# Exploring a minibinder against a HAD family hydrolase

The target is a HAD family hydrolase from Paenibacillus, possibly one domain of the full protein. Its binding site is rich in acidic residues and consists mostly of loops, bordered by helices. The binder has 73 residues and two main helices.

Target sequence: MIQVIISDFDGCILEEKGNHIDAMVSKTIIEMNKQIPVKIVTARATDKSMKEAKEMLLKAGLSHIPIFFRDMNVHDNSPSGLIAYKASMITSLSQEHIVPVIGIGDNETDDEAYHLTNVRHIIRIRWEESVHIPVQSHVINVEEDNLGEVWCEIKKYVEKMGDLHELRRA

Starting binder: MDDDSGMTSEERRARLLKKLAKMDKRFKNRVARYLNRNAYDDPGGSGPSNAEFIQYMKEMFAERVKAVIKKFQ

Here is the predicted structure of the unmutated complex.
Amino acid sequence: MIQVIISDFDGCILEEKGNHIDAMVSKTIIEMNKQIPVKIVTARATDKSMKEAKEMLLKAGLSHIPIFFRDMNVHDNSPSGLIAYKASMITSLSQEHIVPVIGIGDNETDDEAYHLTNVRHIIRIRWEESVHIPVQSHVINVEEDNLGEVWCEIKKYVEKMGDLHELRRA
Amino acid sequence: MDDDSGMTSEERRARLLKKLAKMDKRFKNRVARYLNRNAYDDPGGSGPSNAEFIQYMKEMFAERVKAVIKKFQ
């Protein structure tokens, strides 16, 4: 049984040019969170950007979803800093779990961060090809044109994994 | 060599071009997102510049383009 779903915010929950969370995205996350905790790991680190993210979550009915921000005093705004932050936070959020954790991302820093963790079920949003790194990870690309459709596909995938896991336990 | 999935050479080429166009649009949107929301100026001047992060993104994008083109050959 999947224990937690970890997702980035920008490009995964919030459209790249959006100023609010799409209703289908928020509805789907709310439904999924009732069965499997959803947690957000974001590289946003300024007071303004963090406040904006929290306000968008509140307006979307997602204020109960935990969100974890980067501390720029610990991890700077370099590629290596963002990767190190995400890897550290994802490891902290996943280290208690013996069963699969799902990691969701949409960019290269997410890919590299998950590679540095024990997370092996990775959903990549909007068909970014993997860099040629030898990984023992299960990577699923979700290429739908809008995040509402993307999250519908993610929910289907998670439910199928849950169904197969339940059958094996019986 | 003949990895023919039932598509003509023209259909395979059209799929490749469509995929590359989507990847290019995605990359441009990610750069715009970085400049508008996820990037910030370091007021102390001690962090990497936006140009350095964008160069990282360009290099990673170039590697992904190479991988996609190789896959369609």
């Amino acid at each position: 049984m999947i224990q937690v779903i970890i997702s980035d915010f920008d490009g995964c929950i919030l459209e790249e040019k959006g100023n609010h969370i799409d209703a289908m995205v928020s509805k789907t996350i709310i439904e999924m969170n009732k069965q499997i905790p959803v947690k957000i790991v974001t590289a946003r680190a300024t007071d303004k950007s963090m406040k904006e993210a929290k306000e968008m979550l509140l307006k979307a009915g997602l204020s109960h979803i935990p969100i974890f921000f980067r501390d720029m005093n610990v991890h700077d705004n370099s590629p290596s800093g963002l990767i190190a932050y995400k890897a550290s936070m994802i490891t902290s959020l996943s280290q208690e779990h013996i069963v699969p954790v799902i990691g969701i991302g949409d960019n290269e820093t997410d890919d590299e961060a998950y590679h540095l963790t024990n997370v092996r079920h990775i959903i990549r949003i909007r068909w970014e090809e993997s860099v040629h790194i030898p990984v023992q990870s299960h990577v699923i690309n979700v290429e739908e044109d809008n995040l509402g459709e993307v999250w519908c596909e993610i929910k289907k995938y998670v439910e199928k994994m849950g169904d197969l896991h339940e059958l094996r336990r019986a | 060599m003949d990895d023919d999935s039932g598509m003509t050479s023209e259909e395979r080429r059209a799929r490749l071009l469509k995929k590359l166009a989507k990847m290019d649009k995605r990359f441009k949107n990610r750069v715009a997102r970085y400049l508008n929301r996820n990037a910030y100026d370091d007021p102390g001047g001690s962090g990497p510049s936006n140009a350095e992060f964008i160069q990282y993104m360009k290099e990673m994008f170039a590697e992904r383009v190479k991988a996609v083109i190789k896959k369609f050959q």

All structures and outcomes here are computed predictions, untested in the lab. Swaps are always in the binder, and each step is compared with the best design so far, which changes only after a gain.

## Y40P and P48G

Loop residue Y40 grazes target T46, while P48 in helix 2 brushes target D76 and N77. Is the prediction a gain, loss or wash?

A wash. Neither replacement holds a contact, but there was probably little to lose.

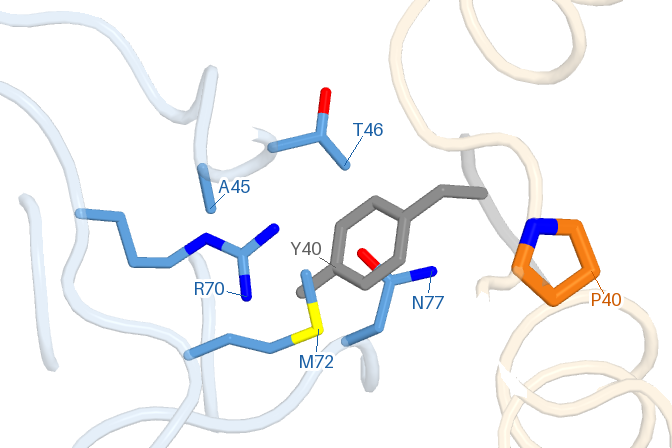
Y40P near target T46, M72 and N77, with the old side chain gray, the new one orange and target residues blue. In every panel, a dashed line is a polar contact in that particular model; the text goes by what most predictions agree on, which may be fewer bonds.

## K22R, M23Y, Y56W and V68R

In helix 1, K22 grazes target D145 and M23 has no stable partner. In helix 2, Y56 rests on target P79 and E108, and V68 on E129. Does predicted binding rise, fall or hold?

It falls, and no reliable binding arrangement emerges. Larger side chains may crowd the interface, though no single swap can be blamed.

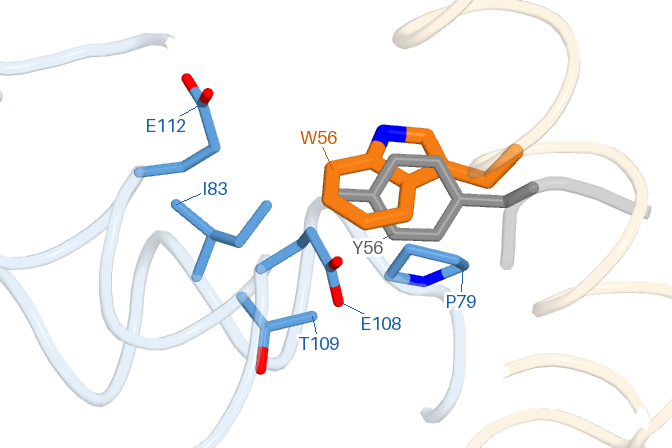
Y56W beside target P79, E108 and E112.

## R37Q and S49A

R37 in helix 1 pairs with target D10 but sits near the target's positive R44. Binder S49 in helix 2 has no lasting contact. Is modelled binding impaired?

No, it improves, and both swaps stay. Q37 lies against target R44, and A49 against N77 and S78. Relieving charge repulsion may outweigh the lost salt bridge, and alanine suits a helix.

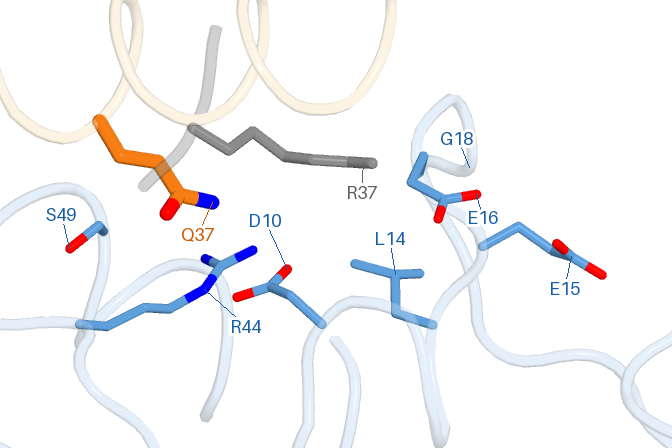
R37Q near target D10, R44 and S49.

## R30S and A49S

R30 in helix 1 skims target E16, and A49 sits on target N77 and S78. Predicted gain, loss or wash?

A loss, with the binder's placement now uncertain. Removing a positive charge near acids could hurt, as could reversing the alanine swap.

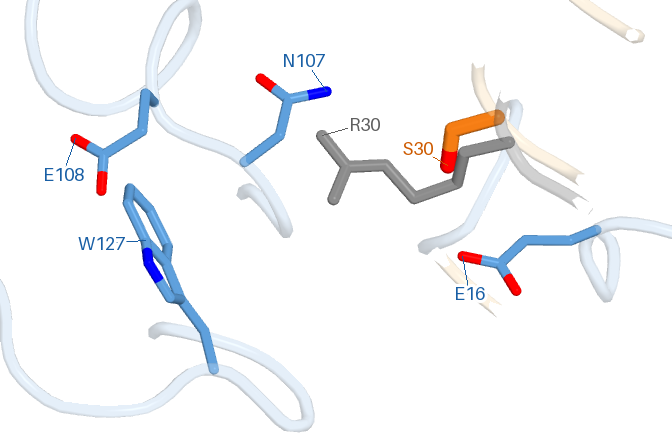
R30S near target E16 and W127.

## R15E, N36D, N50V and R64K

R15 and N36 in helix 1 lack steady partners. In helix 2, N50 hydrogen-bonds to target N77, while R64 pairs with E108 and leans on W127. Which way does predicted binding move?

Up, and all four carry forward. K64 bridges target E108 and E128, V50 packs against N77, and Q37 gains a hydrogen bond to D10. E15 and D36 stay unengaged. Lysine may fit between the acids better, but the credit cannot be divided.

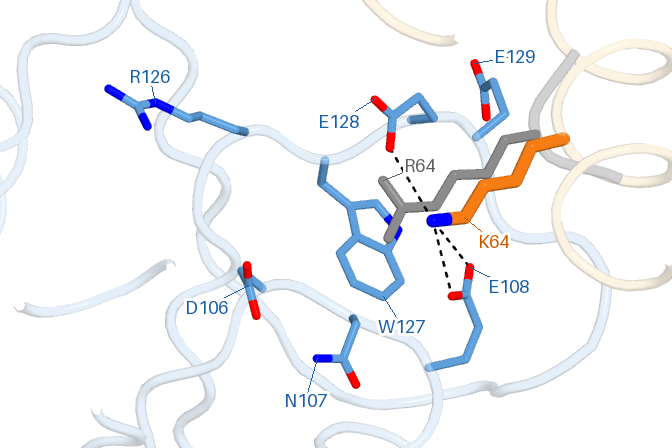
R64K near target E108, W127 and E128.

## A49P and Y56Q

A49 meets target N77 and S78. Y56 covers target P79 and T109 and hydrogen-bonds to E112. Is binding predicted to suffer?

Yes. P49 loses its hold, Q56 keeps only target P79, and binder Y34 and N38 lose hydrogen bonds to N77. Proline may distort the helix, while glutamine lacks tyrosine's broad ring.

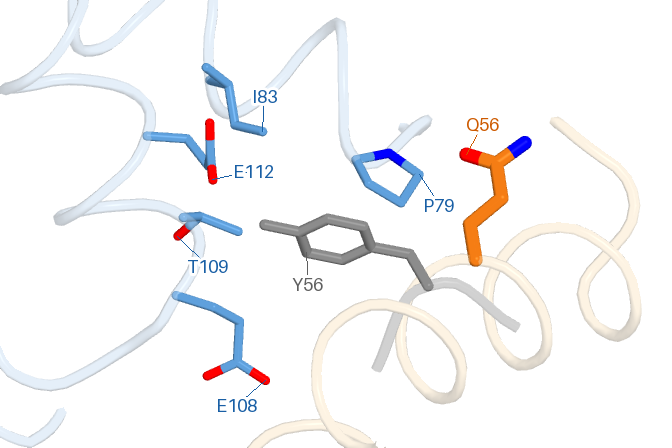
Y56Q beside target P79, T109 and E112.

## M1S, K19R and S46Q

M1 at the chain's tip, K19 in helix 1 and S46 in helix 2 currently have no stable target contacts. Gain, loss or wash in the model?

A gain, and all three are kept. Only Q46 engages, hydrogen-bonding to target N77 and the M72 backbone while touching D76. Its longer reach is a plausible explanation.

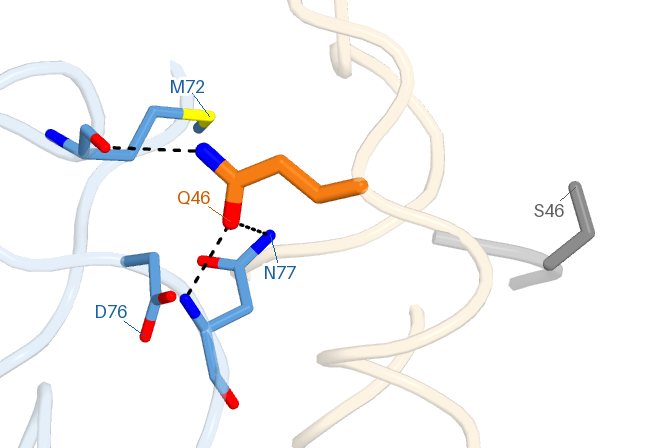
S46Q near target M72, D76 and N77, with the old binder overlaid on the new pose.

## K28E, Y34F and K71R

In helix 1, K28 has no partner and Y34 hydrogen-bonds to the target's N77 backbone. K71 in helix 2 pairs with target E129. Is predicted binding stronger, weaker or unchanged?

About unchanged. E28 stays free, F34 grazes target N77 and L82, and R71 only brushes E129. The lost bonds may be dispensable, or offset by F53 newly touching target N77.

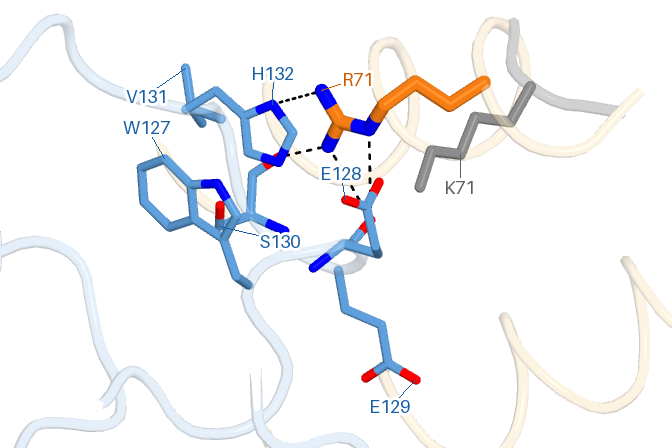
K71R near target E129, with the old binder overlaid on the new pose.

## D24K and G47A

Neither D24 in helix 1 nor G47 in helix 2 holds the target. Do these swaps impair predicted binding?

No, it is preserved. Neither replacement engages, suggesting that added positive charge does little without a nearby partner.

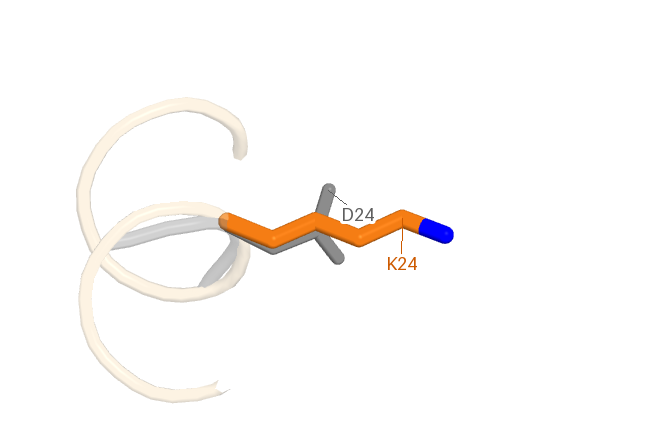
D24K, with no target residue close enough to draw.

## Y34F and A39V

Y34 bonds to the target's N77 backbone, and loop residue A39 skims target T46. Is a gain, loss or wash expected?

A gain, so both stay. F34 rests on target N77, while V39 makes only glancing contact. Nearby, N38 bonds to the target's A45 backbone, and Y40 settles on T46 and bonds to the D47 backbone. Valine may steady the loop, though neither swap is tested alone.

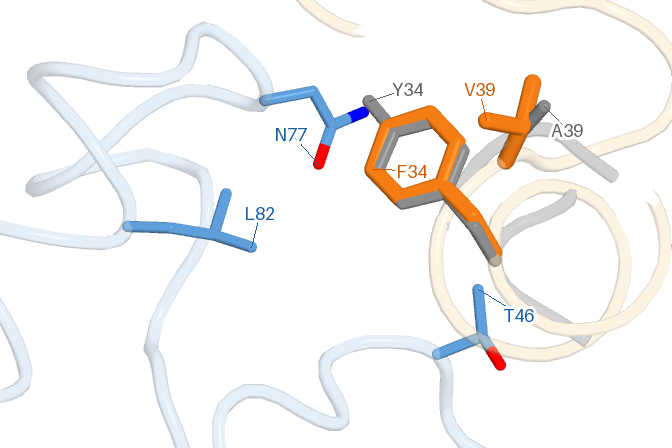
Y34F and A39V near target T46, N77 and L82.

## R30S and E63K

R30 now forms salt bridges with target E16, D106 and E128. E63 in helix 2 touches target V131 and hydrogen-bonds to H132. Does modelled binding rise, fall or hold?

It falls. Both positions let go. Serine is short and uncharged, and both steps containing R30S lose, which suggests the arginine matters.

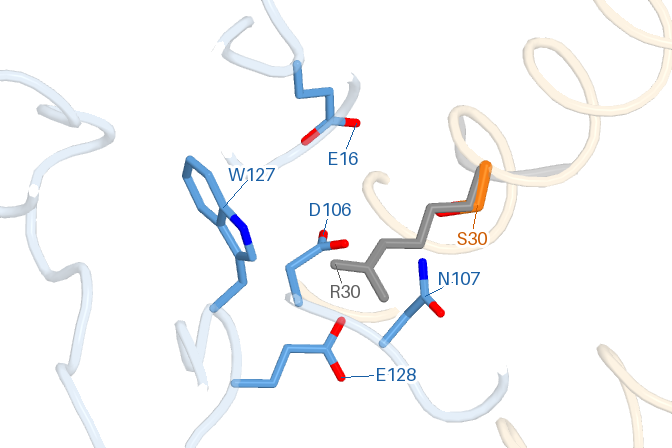
R30S near target E16, D106 and E128.

## R26H, F34S, Q37T and N38E

All four sit in helix 1. R26 pairs with target E16 and E128, and F34 touches N77. Q37 bonds to target D10 and the A45–T46 backbone, and N38 to A45, R70 and N77. Is predicted binding impaired?

Yes, severely. H26 keeps contact without salt bridges, S34 disengages, and T37 loses target D10 and T46. E38 puts a negative charge near D10. Repulsion probably compounds the lost bonds.

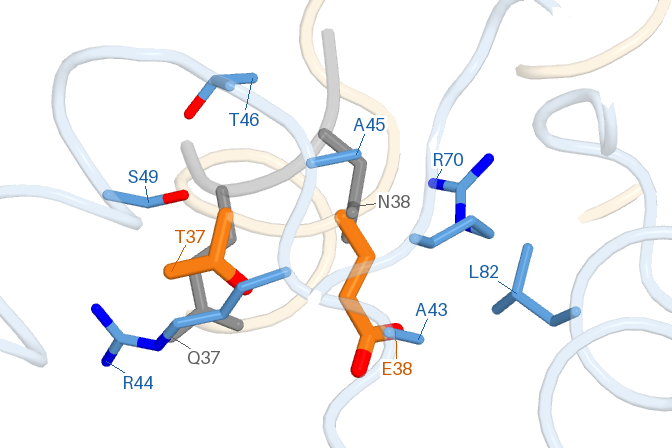
Q37T and N38E near target R44, A45 and R70.

## Q37H, A49S, F53M and K64R

Q37 bonds to target D10, and A49 lines D76 through S78. F53 in helix 2 covers target S78, P79, L82 and T109, while K64 bridges E108 and E128. Predicted gain, loss or wash?

A loss. Binder S49 keeps its contacts, but H37 trades target D10 for R44, M53 loses T109, and R64 loses E128. Even similar side chains seem to fit less well.

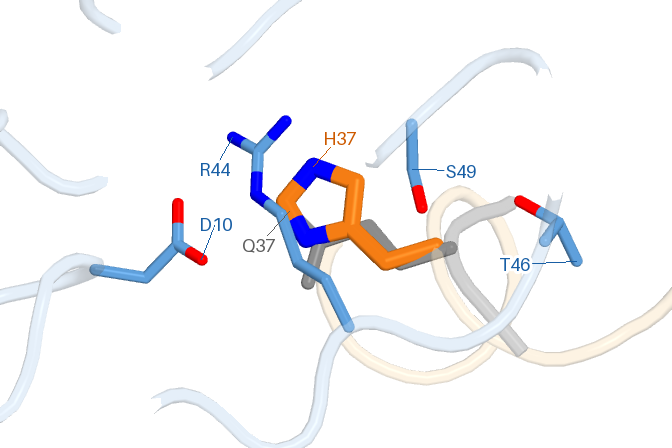
Q37H near target D10 and R44.

## G6A and F61Y

G6 in the opening loop and F61 in helix 2 have no lasting target contacts. Is computed binding increased, decreased or unchanged?

Decreased. Neither replacement engages, yet R26, Q37 and Y40 each lose an interaction. The cause is unclear and may lie in the binder's own shape.

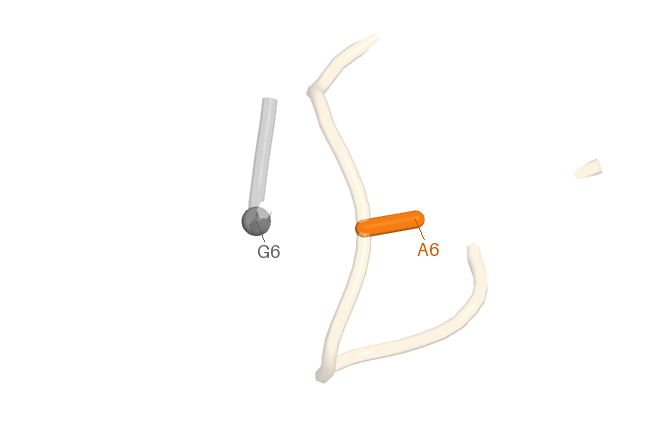
G6A, with the old binder overlaid on the new pose and no target residue close enough to draw.

## G45S and V68A

Loop residue G45 has no steady partner, and V68 rests on target E129. Is binding expected to weaken?

Yes. S45 stays unengaged and A68 still touches E129, so the contacts don't explain the drop.

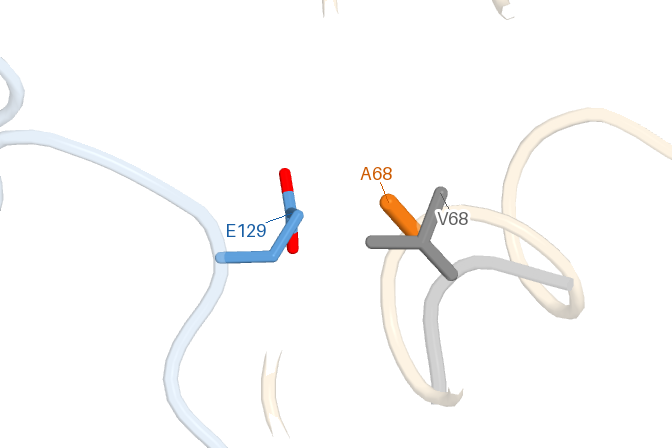
V68A beside target E129.

## Y40H and V50L

Y40 lies against target T46 and M72 and bonds to the D47 backbone. V50 touches target N77. Gain, loss or wash in the prediction?

A loss. L50 keeps its contact, but H40 disengages. Tyrosine was replaceable in the starting design, so it may matter only now that the loop sits against the target.

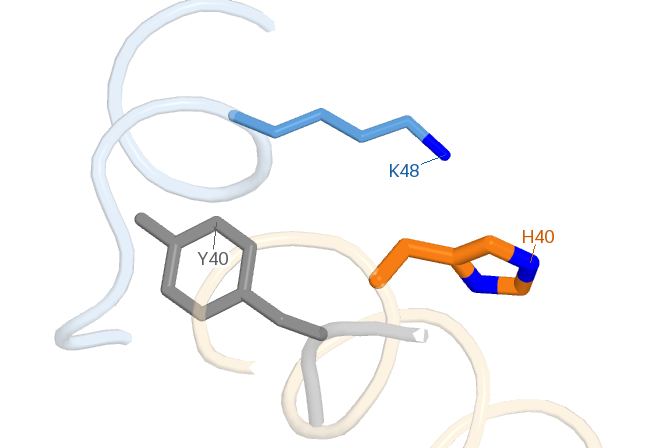
Y40H near target K48, with the old binder overlaid on the new pose.

## N38S and V39L

N38 hydrogen-bonds to target A45, R70 and N77, while V39 brushes T46 and N77. Which way does predicted binding go?

Down. S38 loses target A45, L39 only skims T46, and Y40 loses its bond to D47. Serine may be too short, or leucine may shift the loop.

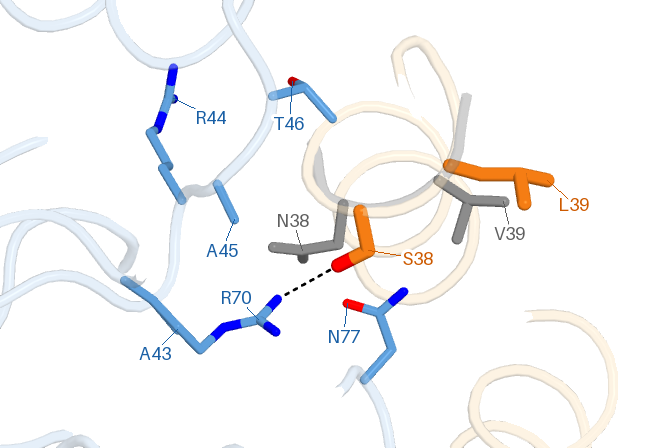
N38S and V39L near target A45, T46, R70 and N77.

## R33H and E52L

R33 in helix 1 lies against target D10, and binder E52 in helix 2 against target P79. Is modelled binding impaired?

Yes, sharply. H33 hydrogen-bonds to target D10, but Q37 loses its own bond there, and L52 only grazes S78 and P79. Mostly neutral histidine may suit this acidic spot poorly, though leucine could share the blame.

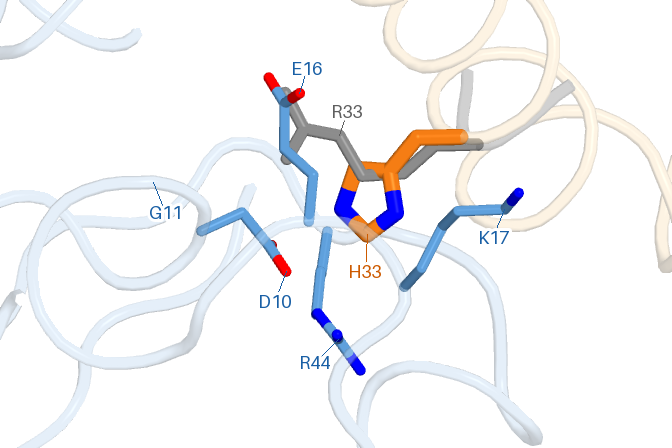
R33H near target D10, E16 and R44.

## What this target wants

The best design is the one completed by Y34F and A39V. It is predicted to bind far better than the start, with a confidently modelled interface.

Final binder: SDDDSGMTSEERRAELLKRLAKMDKRFKNRVARFLDQNVYDDPGGQGPAVAEFIQYMKEMFAEKVKAVIKKFQ

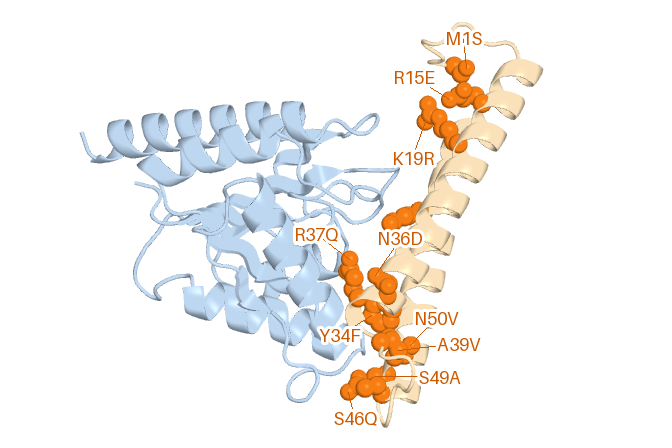
The final complex, with the target pale blue, the binder pale orange and changed side chains as orange spheres.

The predictions favor positive side chains facing the target's acids: binder R26 and R30 at E16 and E128, R33 by D10, and K64 between E108 and E128. Neutral amides suit the target's loops, with binder Q37, N38 and Q46 hydrogen-bonding to side chains and backbone.

For packing, they favor binder F34, a small A49 and V50 around target N77, aromatic F53 and Y56 over P79, and Y40 against T46.

They argue against positive charge beside target R44, negative charge near D10, proline at binder position 49, and shortening the key arginines. Because every step combines swaps, each of these preferences remains an inference.